The surface this nanobody covers is made of helices and loops, where a cluster of leucines lies among acidic residues and arginines. It belongs to the RCK C-terminal domain of CE2102, an uncharacterized transporter from Corynebacterium efficiens.

Target sequence: AKNAGVAVQELTGRRVRVTRDDLPAISNIPELLDLEVIVSRVERRGQHDQFIPEEGDRTRLGDILTVVGSDDELERAVGLLGE

Starting nanobody: QVQLQESGGGLVQPGGSLRLSCAASGFTFSSHQMSWVRQAPEKGLEWVSTINKAGNVTYYKDSVKGRFTVSRDNAKNTLYLQMNSLKPEDAAQYYCARRLSRDSSPIDPSGLLRGQGTQVTVSS

A model of the two together, with the target as the first chain:
């Protein structure tokens, strides 16, 4: 991720539930939504394990994405992706 | 101040092609994702395609994927939509669109600022 600040930009993870069924492939989500975040993990509804998204993987309704970024970018991500 | 002016629509037979253009002004075009949306008679706005700022990442509604190609020329402040293998269900008013703000999704038509549109008619 691009960091504009030099001293205080900390990255955290946030779990975001996908409430849309029209999202692009996961690898394209940050670029197309202009989010400086990384989707590090996906947890599918009804499955116990998380997986690392690969190129071409898409979300399904109810997926929980682990999104990593600054607090500001994570707030934007929640608003754009779901809840 | 923000202006989006679509052109290139017209009448085409099924299976035909059209290329839409959108001239943008009043904002820094190269700093924004851009979308195409469309509206058929008596229907709501439907998202069609989005392209990132640099033009190298694109996303399409499933029903147009493989037939439509979105592109942009940042030096000319112009967005394009190449539409091939057109079907009757593609007939609509097509709009060039930009997010109202960074808090809006480029794939959700309700959060987009759009131009006046250009009509695409597909007739047998």
């Amino acid at each position: 991720a691009k960091n504009a600040g030099v001293a205080v930009q900390e990255l955290t993870g946030r779990r975001v539930r996908v409430t849309r069924d029209d999202l692009p492939a996961i690898s394209n989500i940050p670029e197309l939504l202009d989010l400086e975040v990384i989707v590090s993990r996906v947890e599918r509804r009804g499955q116990h394990d998380q997986f690392i998204p690969e190129e071409g993987d898409r979300t399904r309704l109810g997926d929980i994405l682990t999104v990593v970024g600054s607090d500001d970018e994570l707030e934007r991500a929640v608003g754009l992706l779901g809840e | 101040q923000v202006q989006l002016q679509e052109s290139g629509g017209g009448l085409v037979q099924p299976g035909g092609s059209l290329r839409l253009s959108c001239a943008a002004s009043g904002f820094t075009f190269s700093s924004h994702q851009m979308s195409w949306v469309r509206q058929a008679p008596e229907k709501g706005l439907e998202w069609v395609s989005t392209i990132n700022k640099a033009g190298n990442v694109t996303y399409y509604k499933d029903s147009v994927k493989g037939r439509f190609t979105v592109s942009r020329d940042n030096a000319k402040n112009t967005l394009y939509l190449q539409m091939n293998s057109l079907k009757p269900e593609d007939a609509a008013q097509y709009y060039c669109a930009r997010r109202l703000s960074r808090d809006s999704s480029p794939i959700d038509p309700s959060g987009l600022l759009r131009g006046q549109g250009t009509q695409v008619t597909v007739s047998s």

Numbering runs sequentially along each chain and follows no antibody scheme. Every structure and outcome here is computed, and none has been confirmed by experiment.

## Q33K/T50W

In the binder, Q33 of CDR1 hydrogen-bonds to the backbone of target L32, which T50 of CDR2 only grazes. What does Q33K/T50W do? Predicted affinity falls, and the variant has no reliable pose. Crowding near L32 is plausible, but either substitution could be responsible.

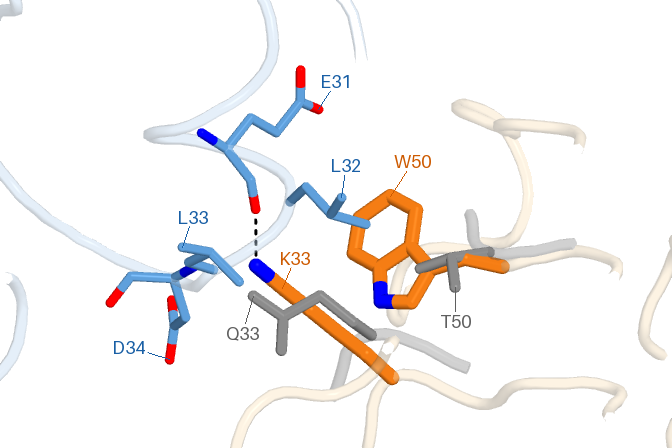
Q33K/T50W beside target E31, L32, L33 and D34, with old side chains gray, new ones orange and target residues blue. Each close-up shows one of several predicted models, with close polar atoms joined by dashes; some don't hold up in repeat predictions, and the text doesn't count them.

## N56S

Does N56S matter, given that this CDR2 asparagine makes no lasting contact with the target? Computed binding stays about level, so the starting design is kept. The variant's placement is uncertain, but the asparagine probably has little to lose.

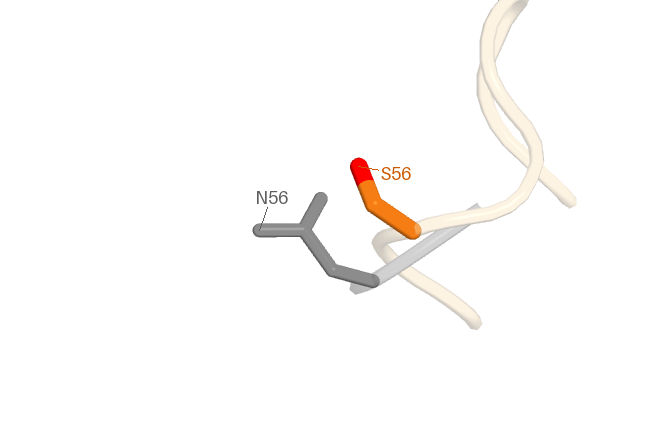
N56S, with no target residue near enough to draw.

## N52E

N52 in CDR2 rests against target E31 and hydrogen-bonds to it. How does N52E fare? Predicted affinity decreases. No dependable pose emerges, though repulsion between the two glutamates is a likely cause.

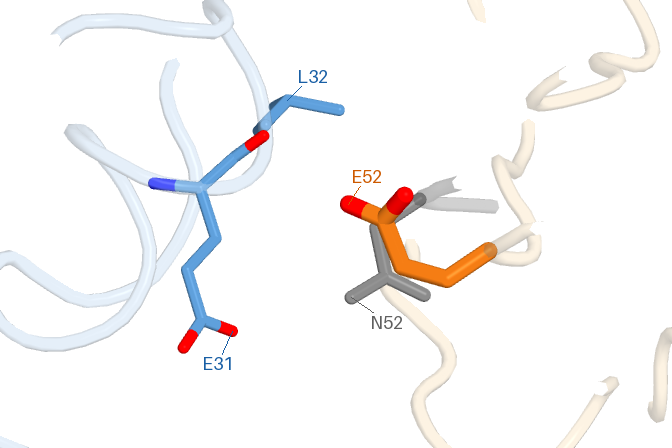
N52E beside target E31 and L32.

## Q33Y/D103V

What about Q33Y/D103V, which replaces the glutamine bonded to target L32 and a CDR3 aspartate that brushes target R76 and L80? Computed binding goes down, and the new contacts are uncertain. Tyrosine may be too bulky, or the aspartate's charge may be missed near R76.

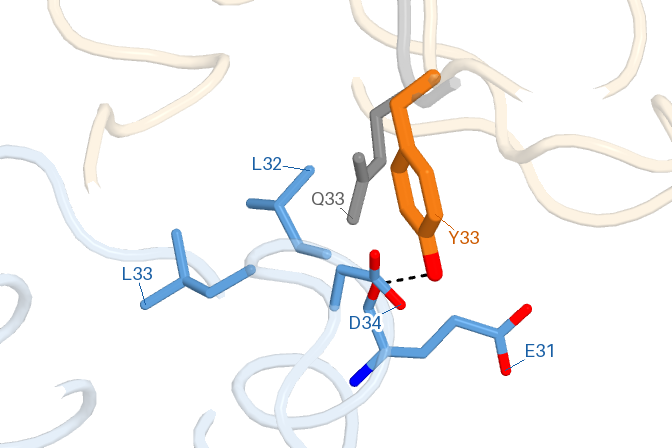
Q33Y beside target E31, L32, L33 and D34.

## Q33V/N52S

Q33V/N52S shortens the two side chains that hydrogen-bond to target L32 and E31. Which way does the prediction move? Predicted affinity rises sharply, making this the best design so far and the base for the next variant.

V33 lightly touches target E31, L32 and D34, S52 lies against E31, and binder K53 now packs against D34. Two like-charge encounters disappear, binder K65 with target R58 and binder R99 with target R76, as does a hydrogen bond from the backbone of binder R102 to R76. Smaller side chains may let the loops settle better, although neither substitution can be credited alone.

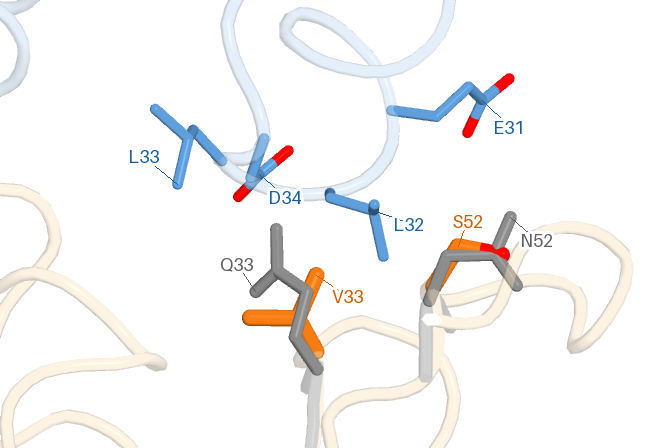
Q33V/N52S beside target E31, L32, L33 and D34.

## V33W

Binder V33 only skims target E31, L32 and D34, so what happens with V33W? Predicted affinity falls steeply, with no trustworthy pose. The position probably lacks room for a large ring, which would also fit the losses in the lysine and tyrosine variants.

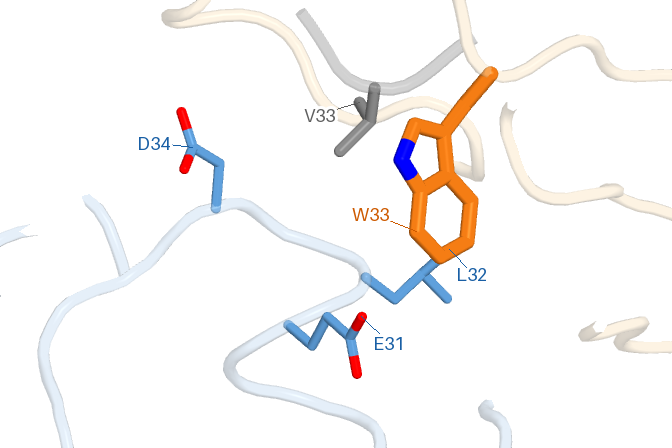
V33W beside target E31, L32 and D34.

## S104W/I107H

In CDR3, S104 grazes target L80, while I107 packs against target D22 and L23. What comes of S104W/I107H? Computed binding goes far down, and the binder cannot be placed with confidence. Tryptophan may crowd the loop, or polar histidine may be a poor partner for L23.

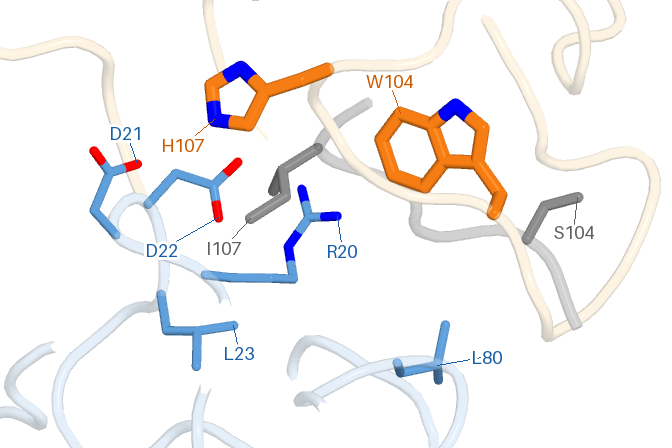
S104W/I107H laid onto the earlier design's pose, near target R20, D22, L23 and L80.

## S105T

S105 in CDR3 sits just within reach of target R20, L33 and L80. What does the extra methyl group of S105T do? Predicted affinity decreases.

Threonine still brushes R20 and L80. Binder R102 trades its hydrogen bond to the target's D34 backbone for one from its own backbone to target R76, and binder R99 again approaches that arginine. The branched side chain may nudge the loop into a poorer arrangement.

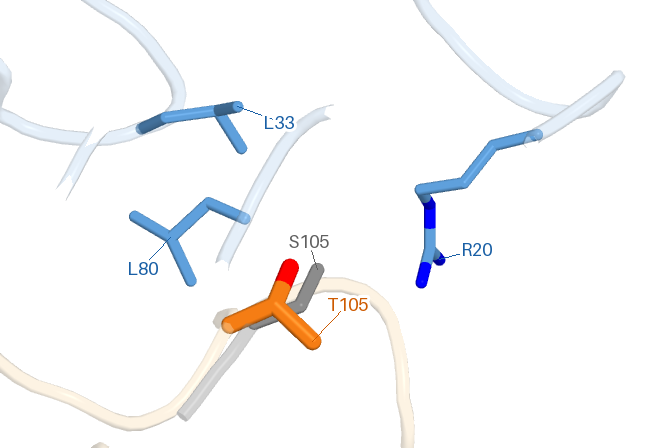
S105T beside target R20, L33 and L80.

## S105V

And if S105V replaces that same lightly engaged serine with a nonpolar residue? Computed binding again goes down. Valine packs against target L80 and binder D108 gains a salt bridge to target R20, but binder R99 once more nears target R76. Both branched residues bring these positive charges together, which may outweigh any gains.

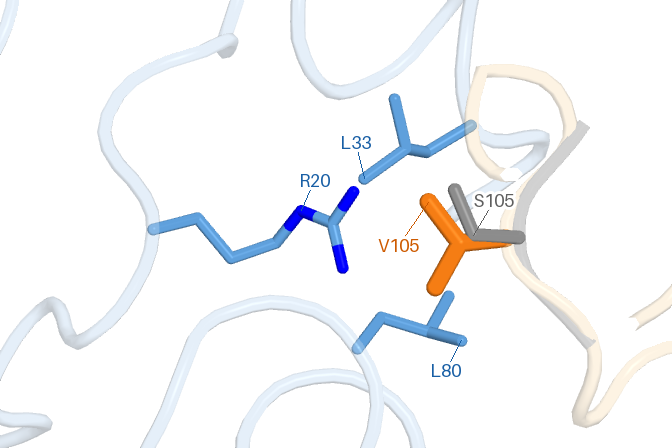
S105V beside target R20, L33 and L80.

## P106L

P106 in CDR3 rests on target L33. How does a larger hydrophobic residue fare in P106L? There is a large fall in predicted affinity, and no reliable pose. Proline's compact ring restricts the backbone, so it may hold a loop shape that leucine cannot.

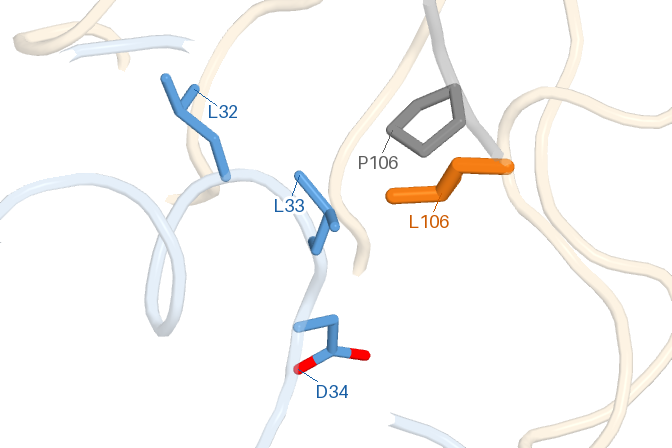
P106L beside target L32, L33 and D34.

## I107F

Next door, binder I107 lies against target D22 and L23. What does I107F bring? Predicted affinity increases, and this variant becomes the best design so far. Phenylalanine keeps D22, gives up L23 and reaches target P24, L32 and L33. Its broad, nonpolar ring probably covers this hydrophobic patch more fully.

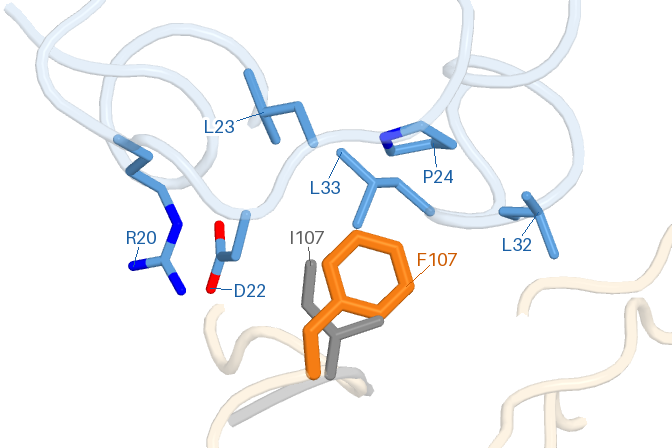
I107F among target D22, L23, P24, L32 and L33.

## D103S

With F107 carried forward, binder D103 forms a salt bridge with target R76. What follows when D103S removes the charge? Computed binding hardly moves, and the aspartate stays. Serine loses the bridge and only grazes target L80, suggesting that this ion pair contributes little, as is common where water competes for the charges.

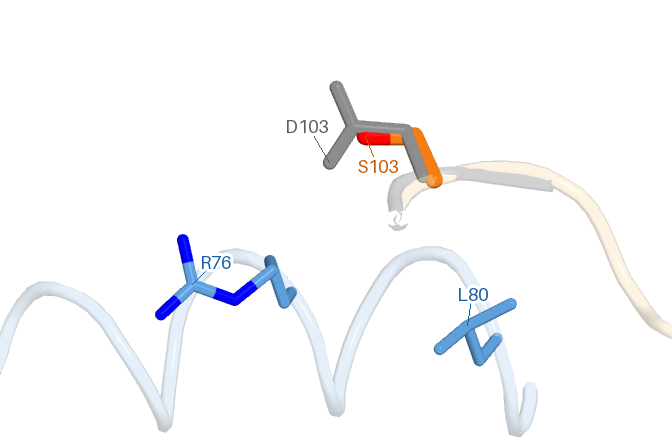
D103S beside target R76 and L80.

## T58P

T58 in CDR2 makes glancing contact with target L32. Does stiffening the backbone with T58P change anything? Predicted affinity is much the same, and the substitution is not kept. Proline touches L32 just as lightly, so the position seems peripheral.

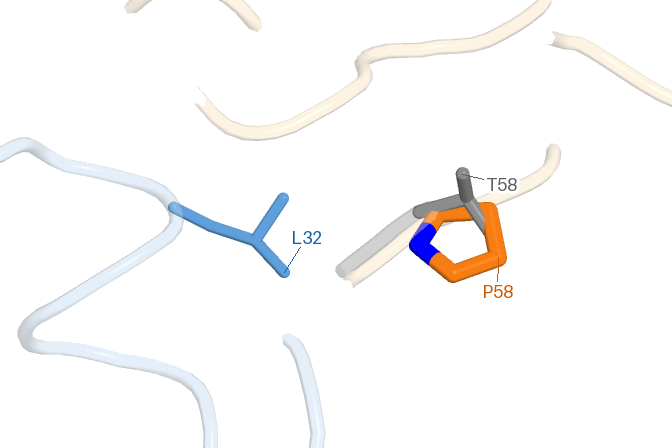
T58P beside target L32.

## N56D/T58S

Binder N56 now brushes target E31, as T58 does L32. Where does N56D/T58S lead? It leaves computed binding essentially unchanged and is set aside. S58 still skims L32, while D56 puts a negative charge near E31, perhaps tolerated because water screens it at the interface's edge.

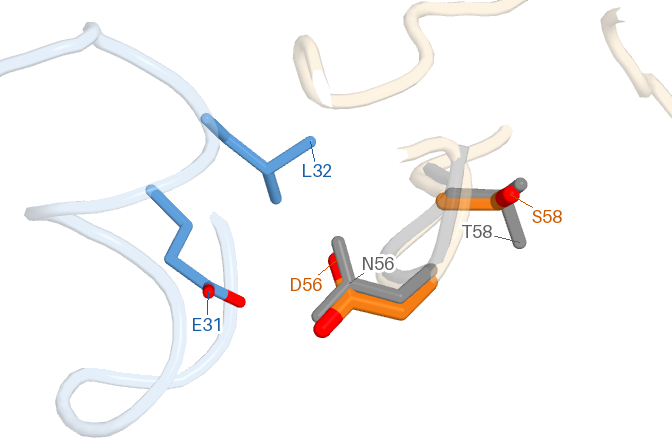
N56D/T58S beside target E31 and L32.

## P106W

What if P106W puts an aromatic ring where the binder's proline meets target L33? Predicted affinity decreases greatly. Tryptophan hydrogen-bonds to the backbone of target L32, but binder F107 loses target P24, L32 and L33 and picks up R20. This suggests that proline helps hold its neighbor on the hydrophobic patch.

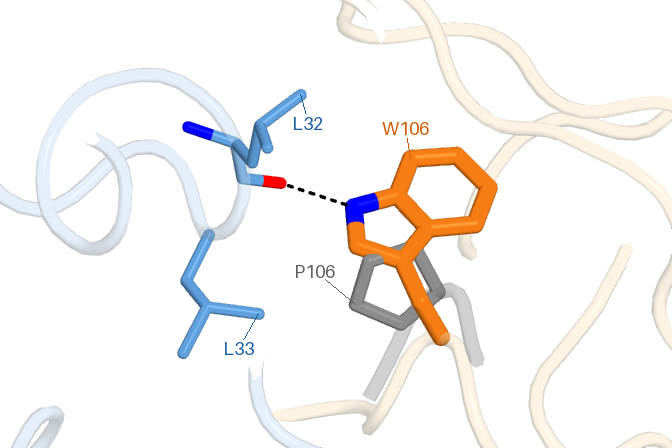
P106W beside target L32 and L33.

## N56S/V57K

In CDR2, N56 grazes target E31, and V57 packs against target N28, E31 and L32. How does N56S/V57K compare? Predicted affinity holds about steady, so neither substitution is retained. S56 hydrogen-bonds to E31 and K57 keeps all of valine's partners, probably through its hydrocarbon stem, while binder F107 loses L32. Gains and losses may cancel.

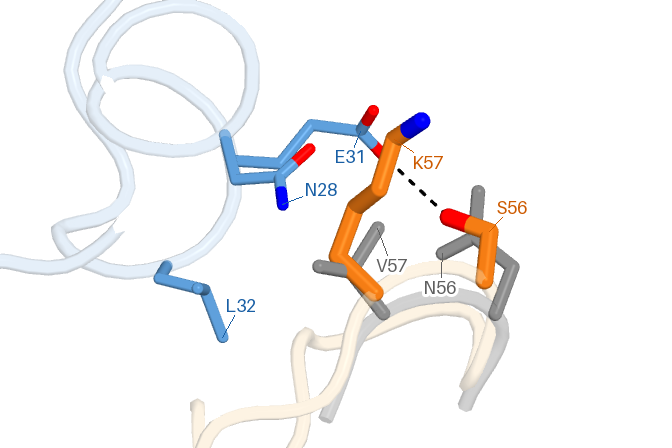
N56S/V57K beside target N28, E31 and L32.

## S31A

S31 in CDR1 just reaches target D34. Does removing its hydroxyl with S31A matter? Computed binding shows no real change, and serine remains. Alanine makes the same faint contact, so the hydroxyl appears dispensable.

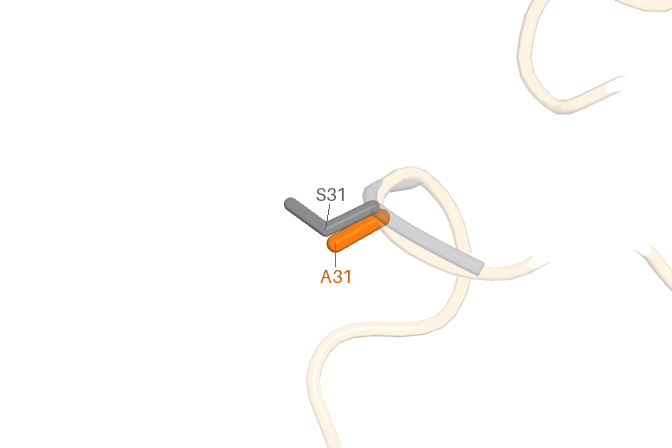
S31A, with no target residue close enough to be shown.

## Y59V/P106K

Y59 in CDR2 hydrogen-bonds to the backbone of target D22 and L23 and packs against both, along with P24 and L32. Binder P106 rests on target L33. What is the effect of Y59V/P106K? Predicted affinity falls a long way, leaving no credible pose. Valine cannot supply tyrosine's side-chain hydrogen bonds, but the other proline replacements suggest that P106K alone could explain the loss.

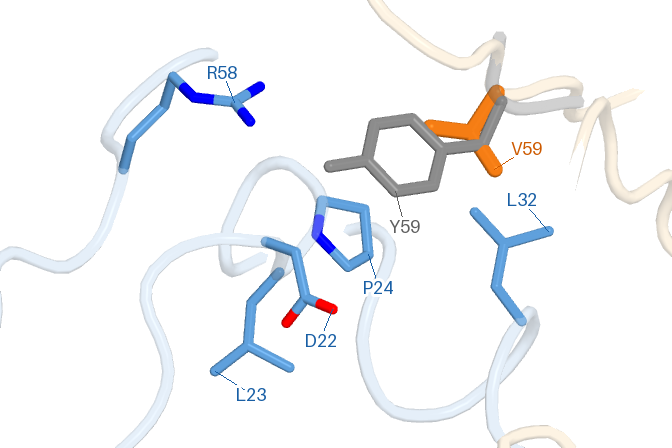
Y59V beside target D22, L23, P24, L32 and R58.

## The final design

The best design overall carries Q33V/N52S/I107F. Its predicted affinity is far above that of the start, and its interface is modelled with confidence.

Final sequence: QVQLQESGGGLVQPGGSLRLSCAASGFTFSSHVMSWVRQAPEKGLEWVSTISKAGNVTYYKDSVKGRFTVSRDNAKNTLYLQMNSLKPEDAAQYYCARRLSRDSSPFDPSGLLRGQGTQVTVSS

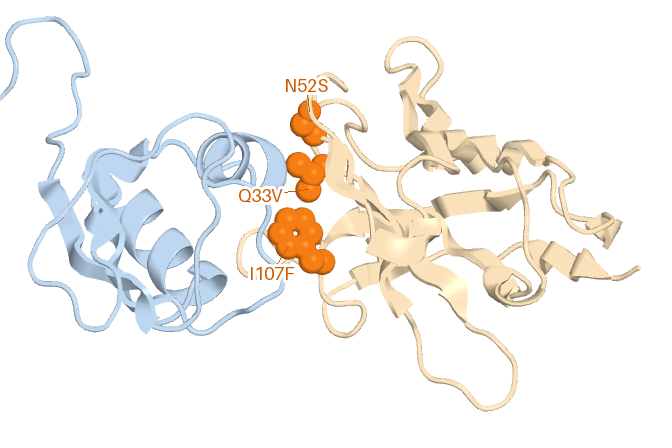
The whole final complex, with the target pale blue, the binder pale orange and the Q33V/N52S/I107F side chains as orange spheres.

So what does this target want from a binder? The predictions favor nonpolar cover for target P24, L32 and L33, supplied by the binder's aromatic Y59 and F107, proline at 106 and a side chain with some hydrocarbon at 57. They also favor the pairing of small residues at binder positions 33 and 52, and unbranched serine at 105, which hydrogen-bonds to target R20 in the final model.

Around that core, binder K53 and R102 form salt bridges with target D34, R102 also pairs with target E73, and binder R99 hydrogen-bonds to the backbone of target L33, although no variant tests these basic residues. Binder positions 31, 56, 58 and 103 tolerate the modest changes tried. The predictions argue against bulk at 33, a negative charge at 52, branching at 105 and replacing the proline at 106.